# Side-chain swaps in a nanobody against toxin RelE

The target was toxin RelE from Clostridia: MRWTVKWFPEAVDNLENLDKSERKKVLKAALKLETDPLRYGKPLGEKLGLDLVGLRKINIQRYRLIYLPKEETVFVAVVAVGKREGLRVYKTAAKRIAEYRELTNNELKKLAGLLK

The starting nanobody, numbered sequentially along its chain, was: QVQLVESGGGLVQAGGSLRLSCAASGLTDRDYMMAWFRRAPGKEREFVAAIGPKGIITYYADSVKGRFTISRDHAKNTVSLQMNSLRPEDTAVYYCAAAEFWISRGSLRDKDFDYWGQGTRVTVSA

Backbone model:
Amino acid sequence: MRWTVKWFPEAVDNLENLDKSERKKVLKAALKLETDPLRYGKPLGEKLGLDLVGLRKINIQRYRLIYLPKEETVFVAVVAVGKREGLRVYKTAAKRIAEYRELTNNELKKLAGLLK
Amino acid sequence: QVQLVESGGGLVQAGGSLRLSCAASGLTDRDYMMAWFRRAPGKEREFVAAIGPKGIITYYADSVKGRFTISRDHAKNTVSLQMNSLRPEDTAVYYCAAAEFWISRGSLRDKDFDYWGQGTRVTVSA
């Protein structure tokens, strides 16, 4: 089963601010999410003192790619990309996901492209 | 509501150039991924070029690489397609498209896009 990988607009902004070589590494890692996002990467949970339940991360050298897999609709949302500098990328992801958790299920289905 | 309006189509001789423009309105506070597709007579709509929200990441179909350049102007909310060295096989209706979320796969499909313009006709005469 191949998963659809879509990016929050803010995560694309993160990606576009990276150096070209780092963007390539992040994009290469994101391609792996198409095949096994529930096993590739590590869960974040509540251990960081933030509301990151359901989110997972990929380590790419000094960078972290934070994503939300949705098994019911077979898609992955990339929420944030940033350097591992304390908790900054995780705080950023927590804020973004809180905003999107207020969206209806239709907005999440659009993210997955499943309305077609 | 997001509306996309293409302009700049027309008749041009082979080897010539055209510049298509797509004006976007009704956008939210976030930037959209934008793309051009085209449909030639008797063929399915095919991907031409795409550009990321800041205009830094671009993709091109192999058939247009080196001849077409996609660009965007954030201040005017427009996306342009500069088409150089045009060939008769470039004859098609060209569509502007937008996606609320960026798609990172290598092949972009029309089902991956949420909003579409009505299209602008480009005819390249031999």

All structures and outcomes here were predicted by computation, and none was measured in an experiment.

## Step 1: Lys54Tyr and Ser104Trp

Predicted affinity fell when Lys54Tyr in the binder's CDR2 loop was combined with Ser104Trp in CDR3. Neither this variant nor the starting design could be placed reliably on the target, so contacts offered no explanation. The starting design remained the current lead.

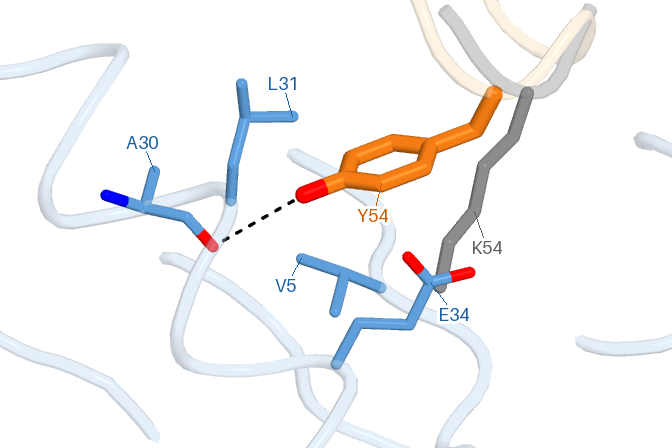
Lys54Tyr, with the old binder laid onto the new pose, shows the old side chain in gray, the new in orange, and target Val5, Ala30, Leu31 and Glu34 in blue. Dashes in these pictures mark polar contacts in a single prediction; the text goes by what most predictions agree on, which may be fewer bonds.

## Step 2: Trp102Phe

Trp102Phe in CDR3 improved predicted binding and was kept. The binder now took up a well-defined pose, in which Phe102 formed a backbone-to-backbone hydrogen bond with target Trp7 and rested against target Trp7, Val12 and Leu27. The smaller ring probably fitted this hydrophobic patch more easily.

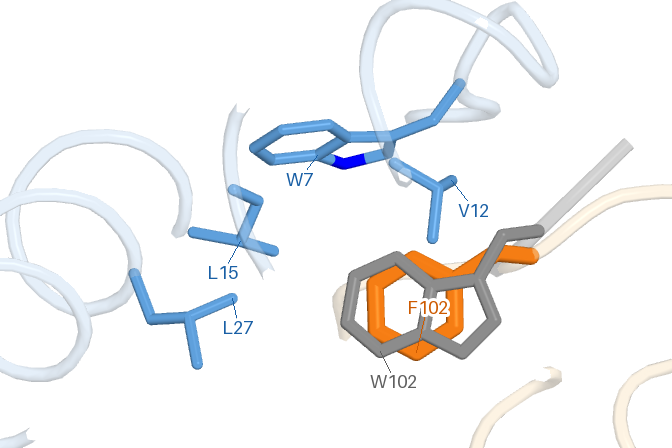
Trp102Phe is shown with target Trp7, Val12, Leu15 and Leu27.

## Step 3: Arg30His and Phe102Trp

Arg30His in CDR1, together with the reversal Phe102Trp, reduced predicted binding. His30 lost the arginine's contact with target Pro9. Trp102 kept the phenylalanine's contacts and also reached target Leu15, so touching more of the patch did not guarantee a gain. Either swap could have been responsible.

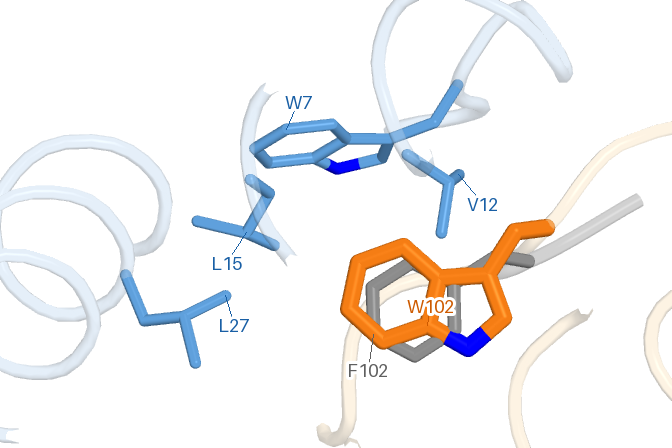
Phe102Trp appears beside target Trp7, Val12, Leu15 and Leu27.

## Step 4: Ile56Leu and Phe102Tyr

With Ile56Leu in CDR2 and Phe102Tyr, predicted affinity fell. Leu56 still lay against target Arg23 but no longer against Glu16, while Tyr102 held target Trp7 and Val12 but lost Leu27. Thinner packing at either site may have contributed.

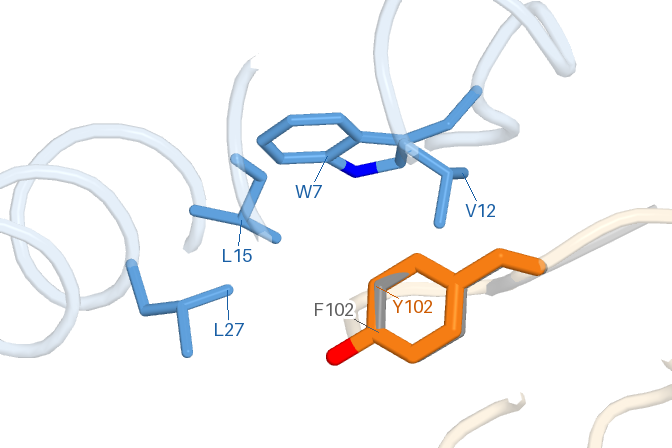
Phe102Tyr is drawn with target Trp7, Val12, Leu15 and Leu27.

## Step 5: Ile56Arg and Glu100Arg

Ile56Arg and the CDR3 swap Glu100Arg raised predicted affinity, and both joined the current lead. Arg56 preserved the packing against target Glu16 and Arg23 and added a hydrogen bond from its backbone to Glu16. Binder position 100 traded a salt bridge with target Lys110 for contact with Glu107, and binder Arg105 gained a salt bridge with target Glu34.

Both new arginines sat near positive target residues, Arg23 and Lys110. The gains apparently outweighed any repulsion, though neither swap could be credited alone.

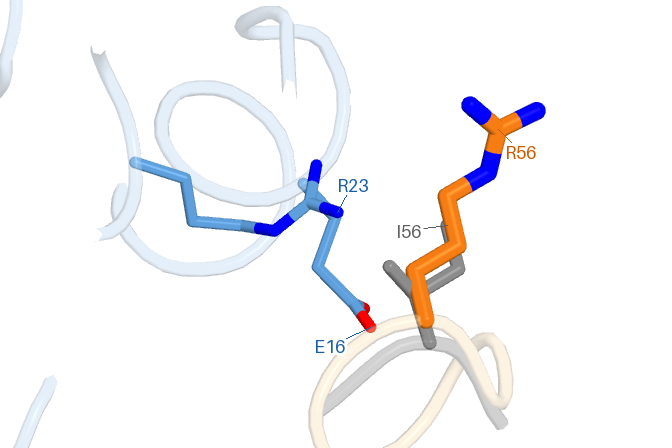
Ile56Arg is shown with target Glu16 and Arg23.

## Step 6: Ser104Tyr

Ser104Tyr sharply reduced predicted binding. The serine had paired its backbone with that of target Val5, and had both touched and hydrogen-bonded to target Trp7. Tyrosine gave up these strand contacts for target Leu27 and Leu31, while binder Arg30 and Phe102 also lost packing. Its bulk probably pushed CDR3 away from the strand.

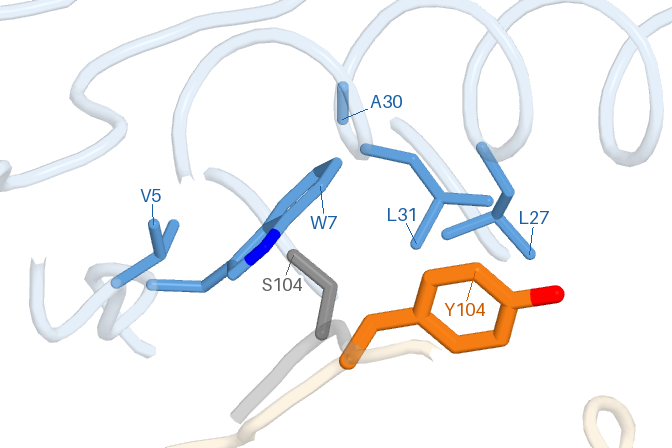
Ser104Tyr appears with target Val5, Trp7, Leu27, Ala30 and Leu31.

## Step 7: Arg105Glu

Predicted affinity fell with the CDR3 charge reversal Arg105Glu. Arginine had lain against target Glu34 in a salt bridge, whereas glutamate only grazed target Leu31 and Glu34. Losing that pairing was the likely cost.

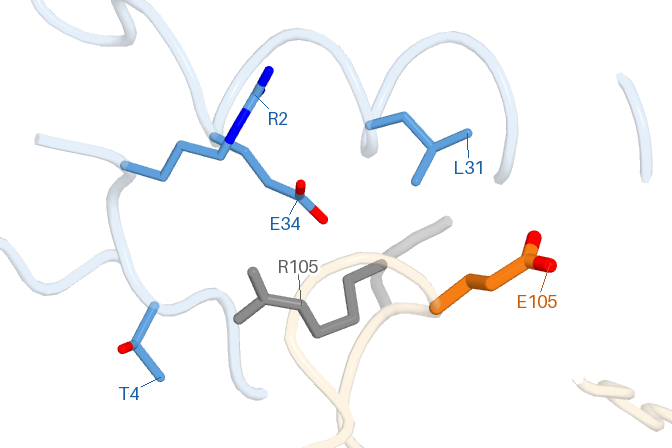
Arg105Glu is drawn with target Arg2, Thr4, Leu31 and Glu34.

## Step 8: Ser104Glu

Ser104Glu caused a large fall in predicted affinity. Where serine had bonded to target Val5 and Trp7, glutamate left the binder without a reliable pose. As with tyrosine, a larger side chain may have disturbed the strand pairing, but there were no dependable contacts to confirm this.

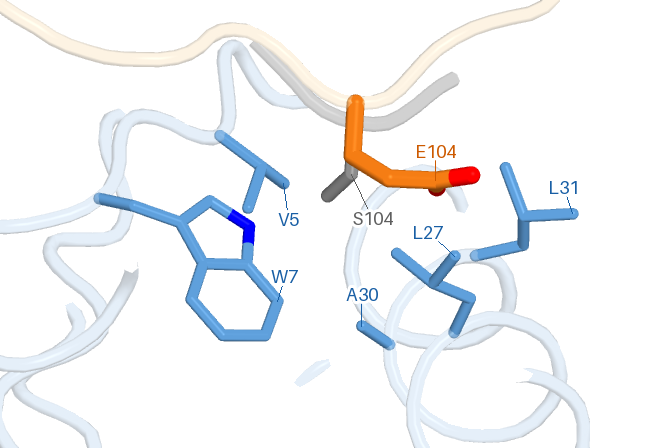
Ser104Glu is shown with target Val5, Trp7, Leu27, Ala30 and Leu31.

## Step 9: Arg105Leu

Predicted binding was greatly reduced by Arg105Leu. The salt bridge with target Glu34 disappeared, and leucine settled against target Trp7 and Leu27 as the binder shifted. New contacts formed elsewhere, but binder Arg30 and Phe101 both left target Pro9. Both swaps at position 105 removed the bridge, and leucine may have cost more because it also drew the loop toward the hydrophobic patch.

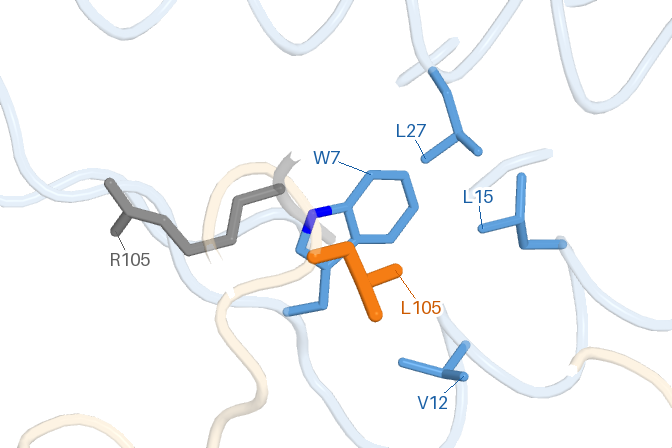
Arg105Leu, with the old binder laid onto the new pose, appears with target Trp7, Val12, Leu15 and Leu27.

## Step 10: Gly52Ser and Asp112Glu

Predicted affinity rose markedly with Gly52Ser in CDR2 and Asp112Glu in CDR3, and this variant became the current lead. Gly52 had only brushed target Glu16, whereas serine hydrogen-bonded to it, as did the backbone of binder Gly55. Asp112 had lacked a stable partner, but glutamate, one methylene longer, reached target Lys6 in a salt bridge.

Some packing was lost, including that of binder Phe102 against target Leu27. The new polar bonds plausibly more than compensated, although each swap's share was unknown.

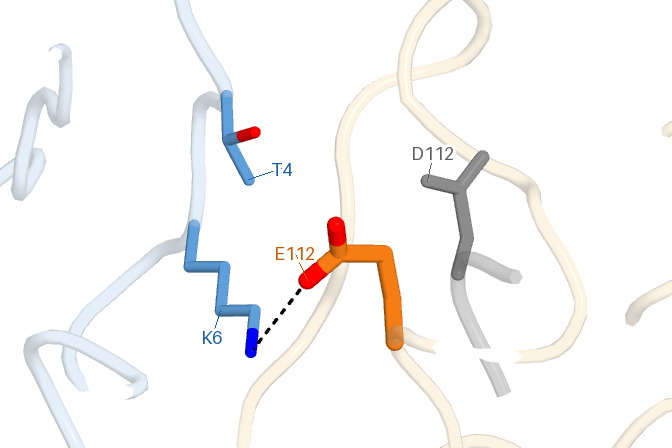
Asp112Glu is drawn with target Thr4 and Lys6.

## Step 11: Phe102Tyr and Gly106Tyr

The CDR3 pair Phe102Tyr and Gly106Tyr left predicted binding essentially unchanged and was not kept. Tyr102 made the same contacts as phenylalanine. Tyr106 retained glycine's backbone hydrogen bond to target Glu34, added another to Arg2, and leaned on target Leu31 and Glu34. The contacts did not explain why these additions brought no net gain.

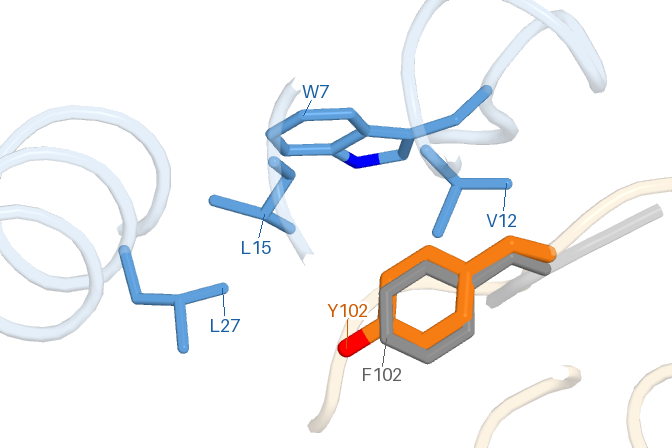
Phe102Tyr is shown beside target Trp7, Val12, Leu15 and Leu27.

## Step 12: Lys54Arg and Arg100Ala

After Lys54Arg and Arg100Ala, predicted affinity held about level, so the current lead stood. Arg54 preserved lysine's salt bridge with target Asp13 and its contacts with Glu16, adding a hydrogen bond to target Asn17. Arg100 had no lasting contact in the current lead, and alanine there touched target Glu107. This suggested that either positive residue suited position 54 and that Arg100 was contributing little.

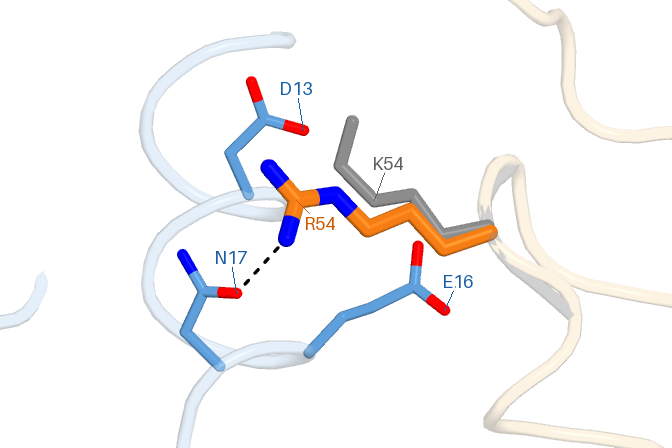
Lys54Arg appears with target Asp13, Glu16 and Asn17.

## Step 13: Pro53His and Ser107Tyr

Pro53His in CDR2 and Ser107Tyr in CDR3 strongly reduced predicted binding. Pro53 had rested on target Val12, while Ser107 had touched target Thr4 and hydrogen-bonded to the backbone of Val5. Their replacements merely skimmed target Glu16 and Arg2, respectively. One or both rings were probably too large for these close approaches.

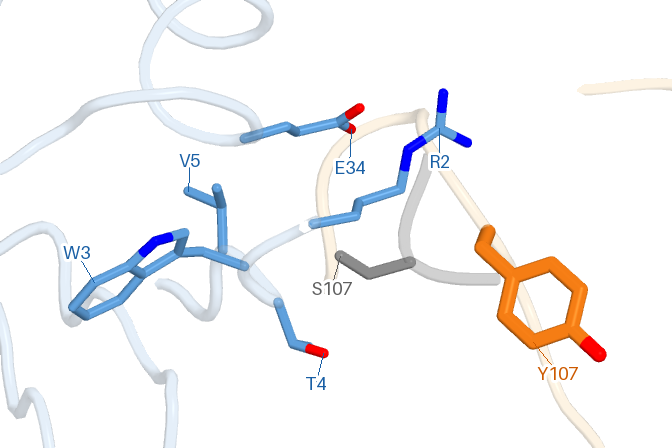
Ser107Tyr is drawn with target Arg2, Trp3, Thr4, Val5 and Glu34.

## Step 14: Ser104Arg

With Ser104Arg, predicted affinity fell steeply. Arginine met target Leu31 but lost serine's hydrogen bonds to target Val5 and Trp7, and binder Gly106 and Ser107 lost their hydrogen bonds too. Aromatic, acidic and basic replacements had each been very costly, which pointed to size rather than charge.

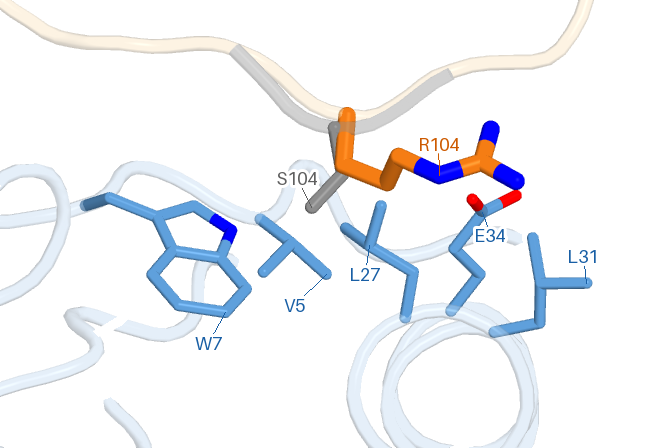
Ser104Arg is shown with target Val5, Trp7, Leu27, Leu31 and Glu34.

## Step 15: Pro53Leu and Arg56Asp

The CDR2 swaps Pro53Leu and Arg56Asp left predicted binding much reduced. Leu53, like histidine before it, lost proline's contact with target Val12. Asp56 replaced arginine's hydrogen bonds to target Glu16 with a nearby negative charge, and the backbones of binder Lys54 and Gly55 also let go of that glutamate. Repulsion, loss of proline's rigidity, or both may have unsettled the loop.

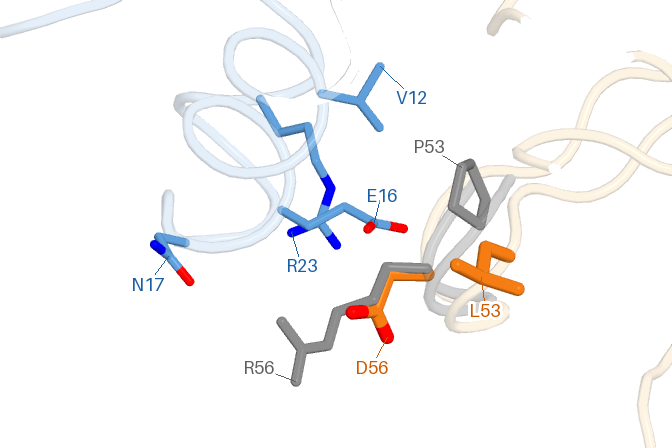
Arg56Asp and Pro53Leu appear with target Val12, Glu16, Asn17 and Arg23.

## The final design

The best design overall came from step 10 and carried Gly52Ser, Ile56Arg, Glu100Arg, Trp102Phe and Asp112Glu. Its predicted binding was greatly improved over the start, and its interface was modelled with confidence.

Its sequence was: QVQLVESGGGLVQAGGSLRLSCAASGLTDRDYMMAWFRRAPGKEREFVAAISPKGRITYYADSVKGRFTISRDHAKNTVSLQMNSLRPEDTAVYYCAAARFFISRGSLRDKEFDYWGQGTRVTVSA

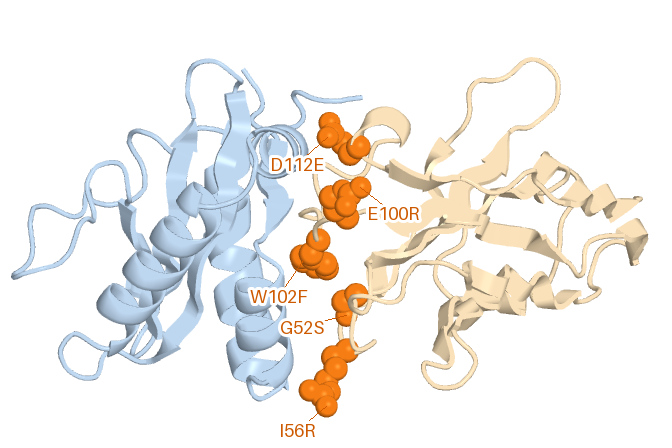
The final complex shows the target in pale blue and the binder in pale orange, with side chains that differ from the start as orange spheres.

## What the predictions favored

The predictions favored a CDR3 lying close along the target strand from Thr4 to Trp7, with binder positions 102 and 104 pairing backbone to backbone. Position 102 suited phenylalanine against target Trp7 and Val12, although tyrosine was tolerated in one combination. Small serines were preferred at 104 and, less certainly, at 107. Binder Glu112 complemented target Lys6, and Phe101 covered target Lys6, Pro9 and Leu111. Arginine was preferred at binder position 105, although its salt bridge was not among the final contacts.

In CDR2, the favored arrangement surrounded Glu16 on the target helix with hydrogen bonds from binder Ser52 and the backbone of residues 54 to 56. It also placed binder Pro53 against target Val12 and a positive side chain at 54 opposite target Asp13.

The predictions argued most clearly against larger side chains at binder position 104, glutamate or leucine at 105, and tryptophan at 102. On the weaker evidence of paired swaps, they also discouraged replacing Pro53, adding bulk at 107, or placing an acid at 56 beside target Glu16.